# Shaping a nanobody against a 4Fe-4S ferredoxin-type protein

The target, a 4Fe-4S ferredoxin-type domain-containing protein: MKYPVINEEWCKGCGICVAVCPKQVLRVSPTKINKRGLNVAEAQAPEKCIGCRLCETVCPDFAITIVEG

The starting nanobody: QVQLVESGGGLVQPGGSLRLSCVASGFNYGLITEIHNGWFRQAPGKEREGLSRIDDDEYGETSYSDSVKGRFTISRDNAKNTVYLQMNSLKPEDTAVYYCARKVRYPGGPYLYAYWGQGTQVTVSS

Predicted complex (target, then binder):
């Protein structure tokens, strides 16, 4: 099963990954804040991931990796 | 054609140092509005791990994974179209294939395009 894992310290919360995900796997978290004070992306529905890697490709911060669990 | 080529890998003893280079060619910088560079590694049987990243702007913001922070330093030389990874205090656990990556943004859209090098082997062994 493939799903996104987010490096919260690298993420700047830009939301591009949320916009490109065809299965609405991701969101910018309303509650998770990193050490920079930024709301970060999180996997709200990792079970819906189809492994397309669009989120991984578009992240400018290199903060998202698709892993196989 | 767009290309990233890593070099500088090899065999080194624990405690040693290596400097990896990533030479970029074929990019049309007149069309690119953002450039982001990073280093990754992958050991056999493990997931690819992000090590460091650097932005290509006047601030040059960097980030490091906890596994390499304090030992590895990312830098760039835009005159040579090269990104470096200085690796100090190497450990056997650092043995992996090291890859550079670049993501670029063009005008008119929110999406980035990603490019990867072929990788260079680093082996840390007594």
């Amino acid at each position: 099963m493939k799903y996104p894992v987010i490096n919260e310290e690298w993420c700047k919360g830009c939301g591009i990954c949320v916009a490109v995900c065809p299965k609405q796997v991701l969101r910018v978290s309303p509650t998770k804040i990193n050490k920079r004070g930024l709301n970060v992306a999180e996997a709200q529905a990792p079970e819906k991931c189809i492994g397309c890697r669009l989120c991984e490709t578009v992240c400018p911060d290199f903060a998202i990796t698709i892993v196989e669990g | 054609q767009v290309q990233l080529v890593e070099s500088g890998g090899g065999l080194v003893q624990p405690g040693g140092s290596l400097r990896l280079s990533c030479v970029a060619s074929g990019f049309n910088y007149g069309l690119i509005t953002e450039i982001h560079n990073g280093w990754f590694r992958q050991a056999p049987g493990k997931e690819r791990e992000g090590l460091s990243r650097i932005d290509d702007d006047e601030y040059g913001e960097t980030s490091y994974s906890d596994s390499v922070k304090g030992r590895f330093t990312i830098s760039r030389d835009n005159a040579k179209n090269t990104v470096y990874l200085q690796m100090n205090s190497l450990k056997p656990e650092d043995t992996a294939v090291y890859y550079c990556a670049r993501k670029v943004r063009y005008p008119g859209g929110p999406y980035l395009y990603a490019y990867w090098g072929q990788g260079t082997q680093v082996t840390v062994s007594s």

The site has a largely nonpolar stretch, made of target V20, V58, P60 and F62, and a basic side, where K12 and R36 accompany W10. The nanobody meets the first mainly with CDR1 and CDR3, and the second with acidic residues of CDR2. Numbering runs sequentially along each chain and follows no antibody scheme.

Every structure and every effect on binding described here is computed, not measured. Each mutant is made from the working design, the best one up to that point.

## Y111F

Y111F, in CDR3, is computed to be unfavorable. The tyrosine rests against target V20, and phenylalanine keeps its ring, yet the mutant has no reliable placement on the target. The hydroxyl may matter, although this nonpolar contact does not explain why.

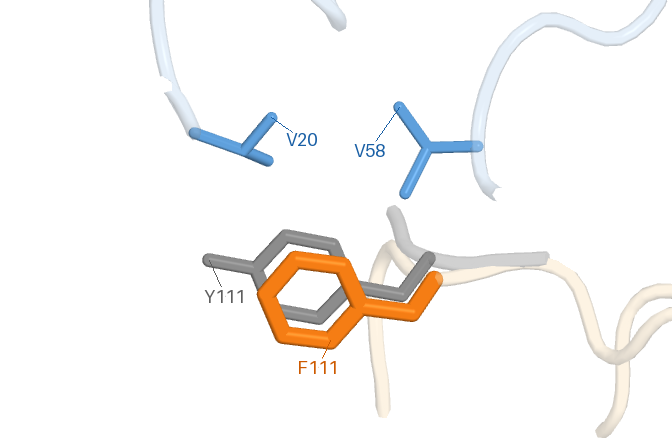
Y111F beside target V20 and V58, with the old side chain in gray, the new one in orange and target residues in blue. In every panel, a dashed line is a polar contact in that particular model; a bond that most other predictions lack is treated as absent in the text.

## D55W

The computed effect of D55W, in CDR2, is unfavorable. The aspartate forms a salt bridge with target K12. A bulky, neutral indole cannot replace that charge pairing, which may be why the model no longer settles on a binding mode.

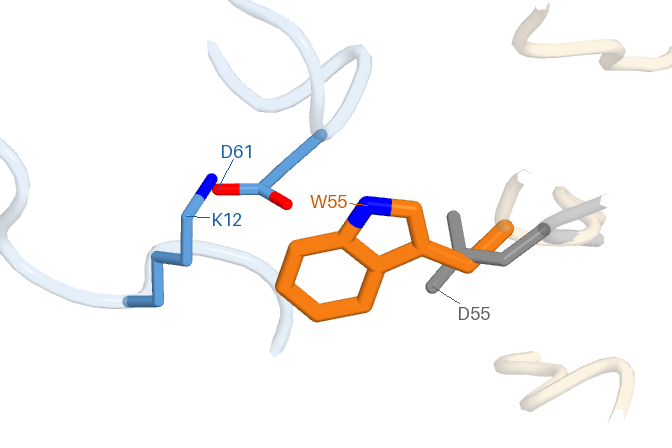
D55W with target K12 and D61.

## G38R

G38R, in CDR1, comes out as unfavorable. The glycine only grazes target F62, and with arginine the complex becomes uncertain. A long, charged side chain is probably hard to accommodate beside that ring.

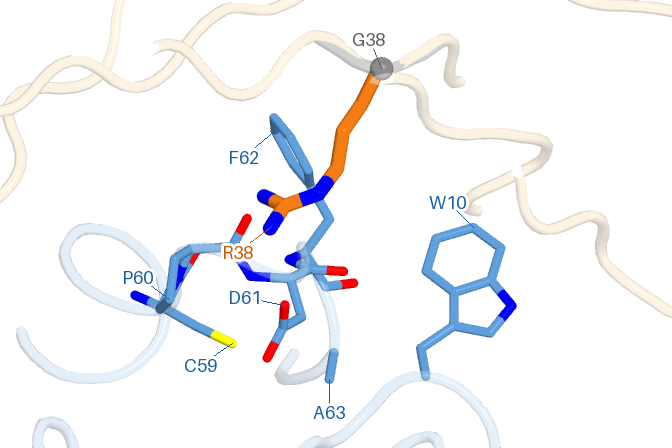
G38R superimposed on the working design's pose, with target W10, C59, P60, D61, F62 and A63.

## R105Y

For R105Y, in CDR3, the prediction is unfavorable. The arginine makes only glancing contact with target I16. Tyrosine might seem a better partner for isoleucine, but it yields no dependable pose, and so marginal a contact leaves the loss unexplained.

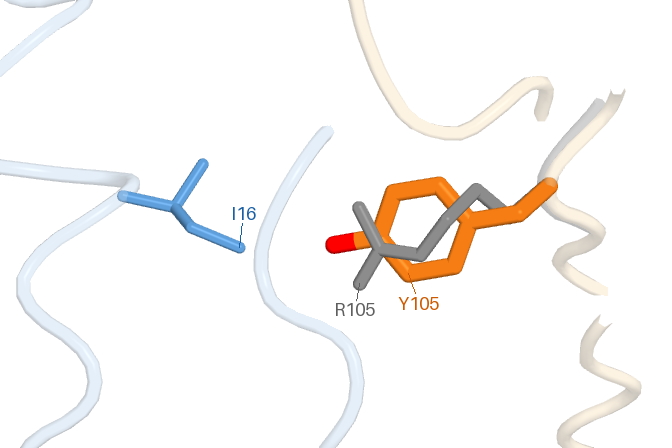
R105Y next to target I16.

## H36W

H36W, in CDR1, is computed to be unfavorable. Histidine lies against target P60 and F62 while hydrogen bonding to the P60 backbone. The mutant cannot be placed with confidence, suggesting that the larger ring fails to reproduce this combination of fit and polar contact.

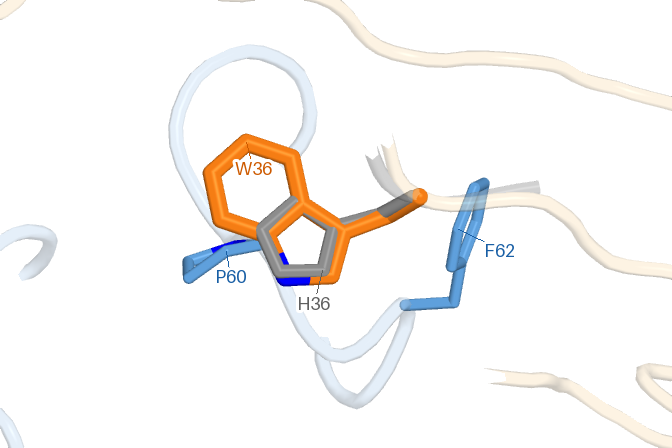
H36W with target P60 and F62.

## G38D

The CDR1 mutation G38D is unfavorable in the calculation. Where glycine brushes target F62, aspartate would presumably bring a charge against a nonpolar surface, though the resulting geometry is unreliable. Since arginine also loses here, lack of room may matter more than the sign of the charge.

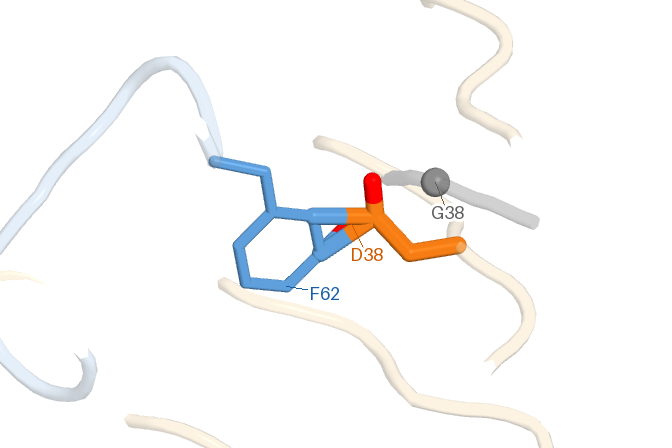
G38D beside target F62.

## K103V

K103V, in CDR3, gives an unfavorable prediction. Lysine leans on target F62 and donates hydrogen bonds to the backbone of target E56 and C59, near a helix end, where exposed carbonyls suit an ammonium group. Valine has neither the reach nor the donor, a likely reason that no convincing complex emerges.

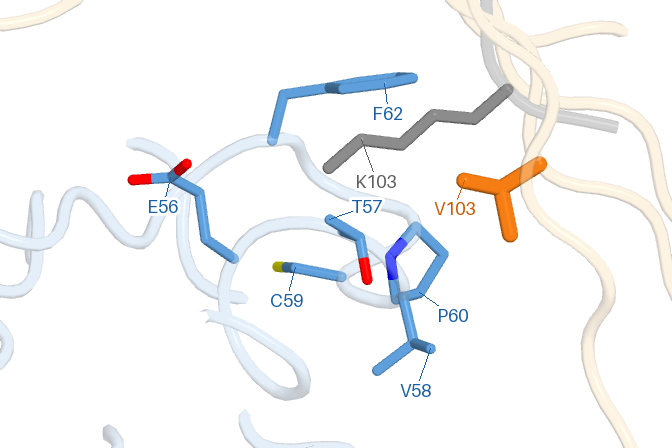
K103V with target E56, T57, V58, C59, P60 and F62.

## K103F

At the same position, K103F is computed to be unfavorable. Phenylalanine could in principle pack with target F62, but it cannot supply lysine's hydrogen bonds to the target backbone. Its placement is uncertain, and hydrophobic bulk alone appears insufficient.

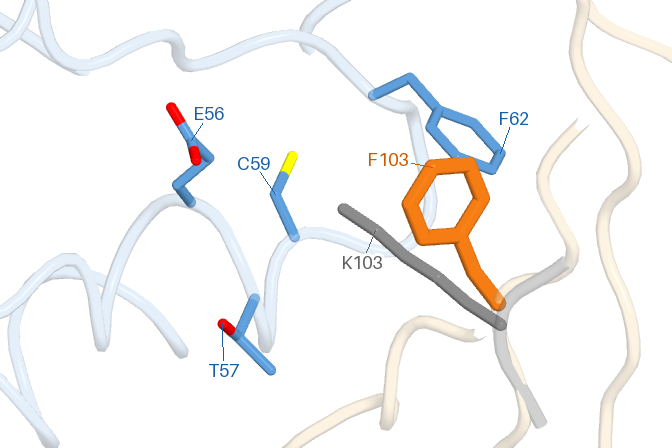
K103F overlaid on the working design's pose, with target E56, T57, C59 and F62.

## A101K and K103N

Together, A101K and K103N are predicted to be unfavorable. Both original CDR3 residues touch target F62, and the double mutant has no trustworthy pose. Lysine may crowd the alanine's space, and asparagine may be too short to reach the target backbone, but their effects cannot be separated.

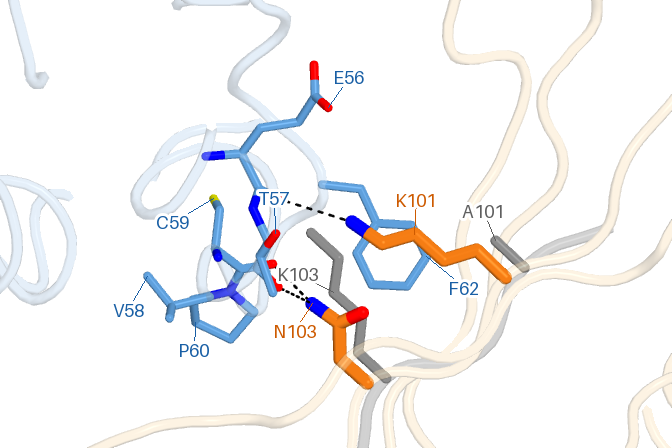
A101K and K103N with target E56, T57, V58, C59, P60 and F62.

## Y113Q

Y113Q, in CDR3, is computed to be favorable and enters the working design. Neither tyrosine nor glutamine keeps a consistent contact with the target, and neighboring binder L112 loses its packing against target V58. The contacts do not account for the gain, although an effect on loop conformation is possible.

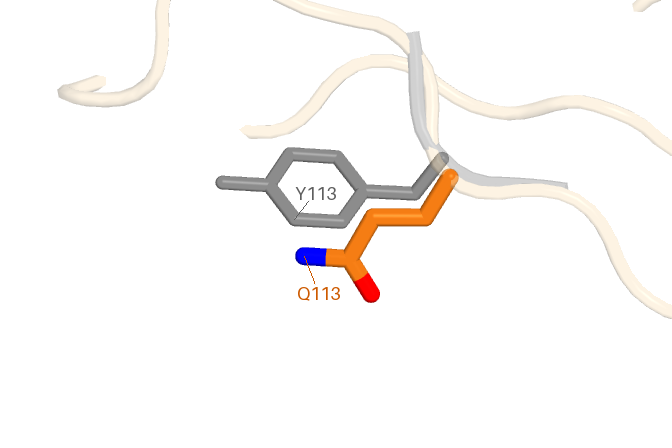
Y113Q, with no target residue near enough to show.

## E61D

The computed effect of E61D, in CDR2, is favorable, and it is carried forward with Y113Q. Aspartate retains glutamate's salt bridges to target K12 and R36, perhaps holding them with less flexibility because it is a methylene shorter. Elsewhere, binder E47 leaves target V67, and binder D55 comes near the like charge of target D61. Neither shift is an obvious benefit.

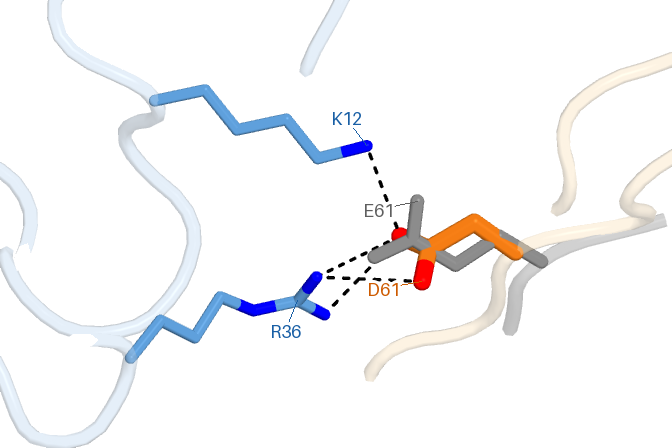
Binder E61D with target K12 and R36.

## R53F and K103I

Combining R53F in CDR2 with K103I in CDR3 is computed to be strongly unfavorable. Binder R53 packs against target W10 and D61, despite lying near the positive K12 and R36. Binder K103 by now hydrogen bonds to the backbone of target T57 as well as E56 and C59. The hydrophobic replacements give no credible pose. Losing the lysine's bonds probably contributes, but the share due to R53F is unknown.

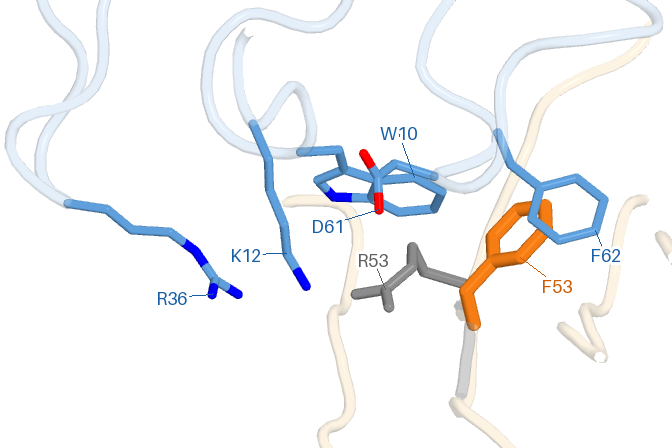
R53F from the double mutant, laid over the working design's pose, with target W10, K12, R36, D61 and F62.

## T33V and P107K

T33V in CDR1 and P107K in CDR3 come out as favorable together, and both join the working design. Neither position engages the target persistently, before or after. Any benefit is presumably indirect, and it cannot be assigned to either mutation alone.

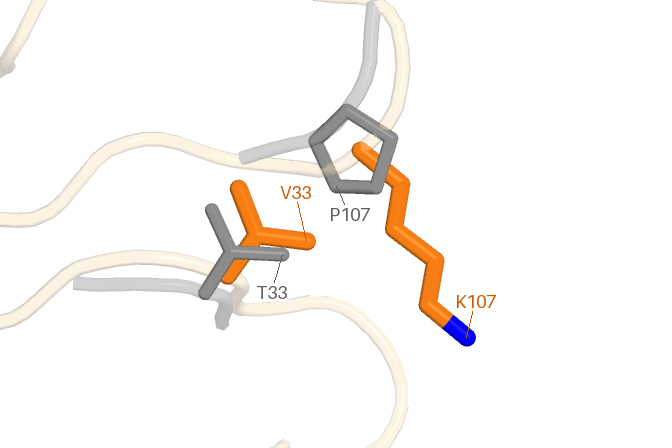
T33V and P107K, with no target residue within drawing distance.

## R53N and T62A

For the CDR2 pair R53N and T62A, the prediction is strongly unfavorable. In the working design, the arginine lies against target W10, D61 and F62. Asparagine keeps the F62 contact and hydrogen bonds to the backbone of target D61, but gives up the other packing.

The hydrogen bond from the binder's T62 backbone to target R36 also disappears, as does that from binder K103 to target T57. Alanine has the same backbone groups as threonine, so these losses suggest a shift in how the loops sit, for which either mutation could be responsible.

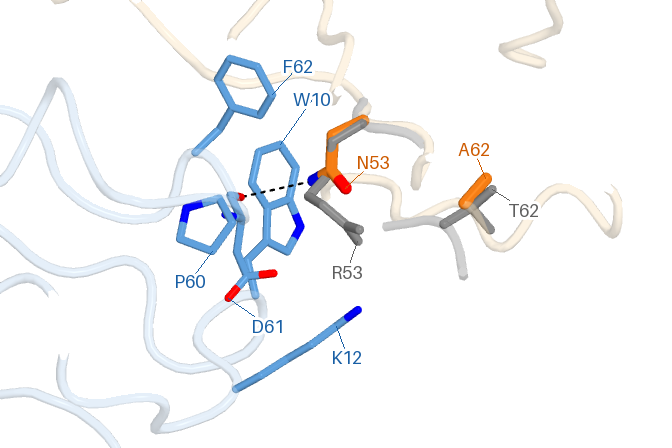
R53N and T62A with target W10, K12, P60, D61 and F62.

## N37D and D61E

N37D in CDR1, paired with the CDR2 reversion D61E, is computed to be unfavorable. Binder position 37 still just skims target F62, and glutamate still pairs with target K12 and R36. However, binder K103 loses its bond to the target T57 backbone, and binder R48 approaches the similarly charged target R53. The result fits the earlier preference for aspartate at binder position 61, though N37D may contribute.

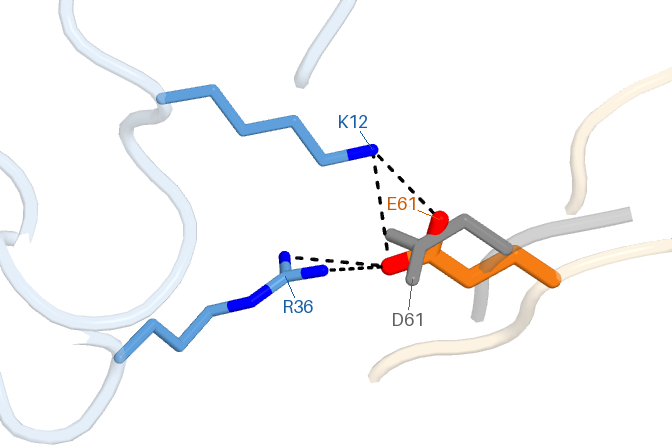
Binder D61E with target K12 and R36.

## G38M

G38M, in CDR1, is markedly unfavorable in the calculation. Glycine's light touch on target F62 gives way to a complex that cannot be modelled confidently. With positive, negative and nonpolar replacements all losing, the simplest inference is that this position has little room for a side chain.

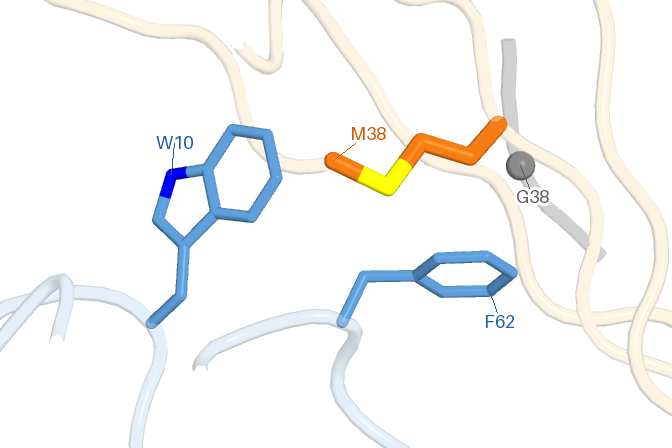
G38M with target W10 and F62.

## H36N

H36N, in CDR1, is computed to be highly unfavorable. Asparagine still meets target F62 but loses both the packing and the backbone hydrogen bond at P60. In the binder framework, E47 gains a hydrogen bond to the target E68 backbone, and R48 forms a salt bridge with target E56 while nearing target R53. These apparently do not compensate. As tryptophan also loses, histidine seems to offer a well-matched size and hydrogen-bonding geometry.

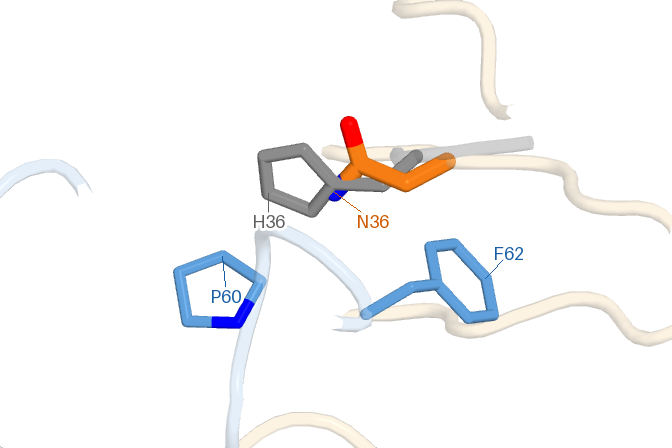
H36N with target P60 and F62.

## The final design

The best design carries T33V, E61D, P107K and Y113Q, and is computed to be far more favorable than the start, with a confidently predicted interface.

Its sequence: QVQLVESGGGLVQPGGSLRLSCVASGFNYGLIVEIHNGWFRQAPGKEREGLSRIDDDEYGDTSYSDSVKGRFTISRDNAKNTVYLQMNSLKPEDTAVYYCARKVRYKGGPYLQAYWGQGTQVTVSS

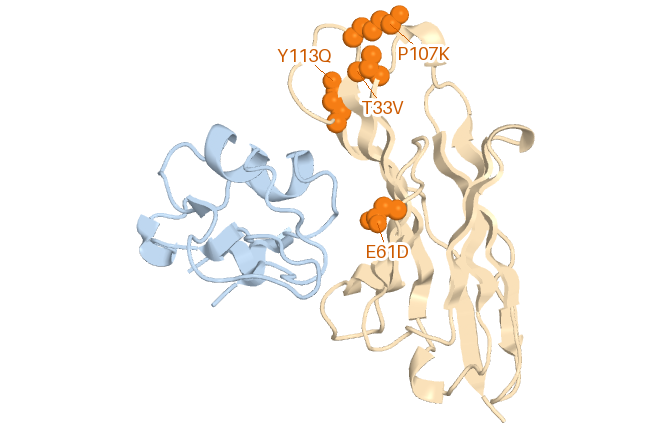
The whole final complex, with the target in pale blue, the binder in pale orange and side chains that differ from the start as orange spheres.

## What this target wants from a binder

Around target P60 and F62, the predictions favor side chains that both pack and hydrogen bond to the target backbone: histidine at binder position 36 and lysine at 103. Binder F40 and A101 add nonpolar contact with F62, and position 38 does best as glycine. Binder Y111 and L112 cover the surface formed by target I16, V20, V58 and P60, with tyrosine preferred to phenylalanine at 111.

Facing target K12 and R36, the predictions favor carboxylates at binder positions 55 and 61, with aspartate ahead of glutamate at 61. Binder R53 and the T62 to Y64 stretch add packing and hydrogen bonds around target W10 and R36. The arginine seems worth keeping, although it is only replaced in double mutants.

The models argue against filling binder position 38, resizing H36, making K103 hydrophobic, or trading D55 or R105 for the aromatics tried. The predicted gains come from shortening an acid that keeps its partners and from changing loop residues outside the stable contacts.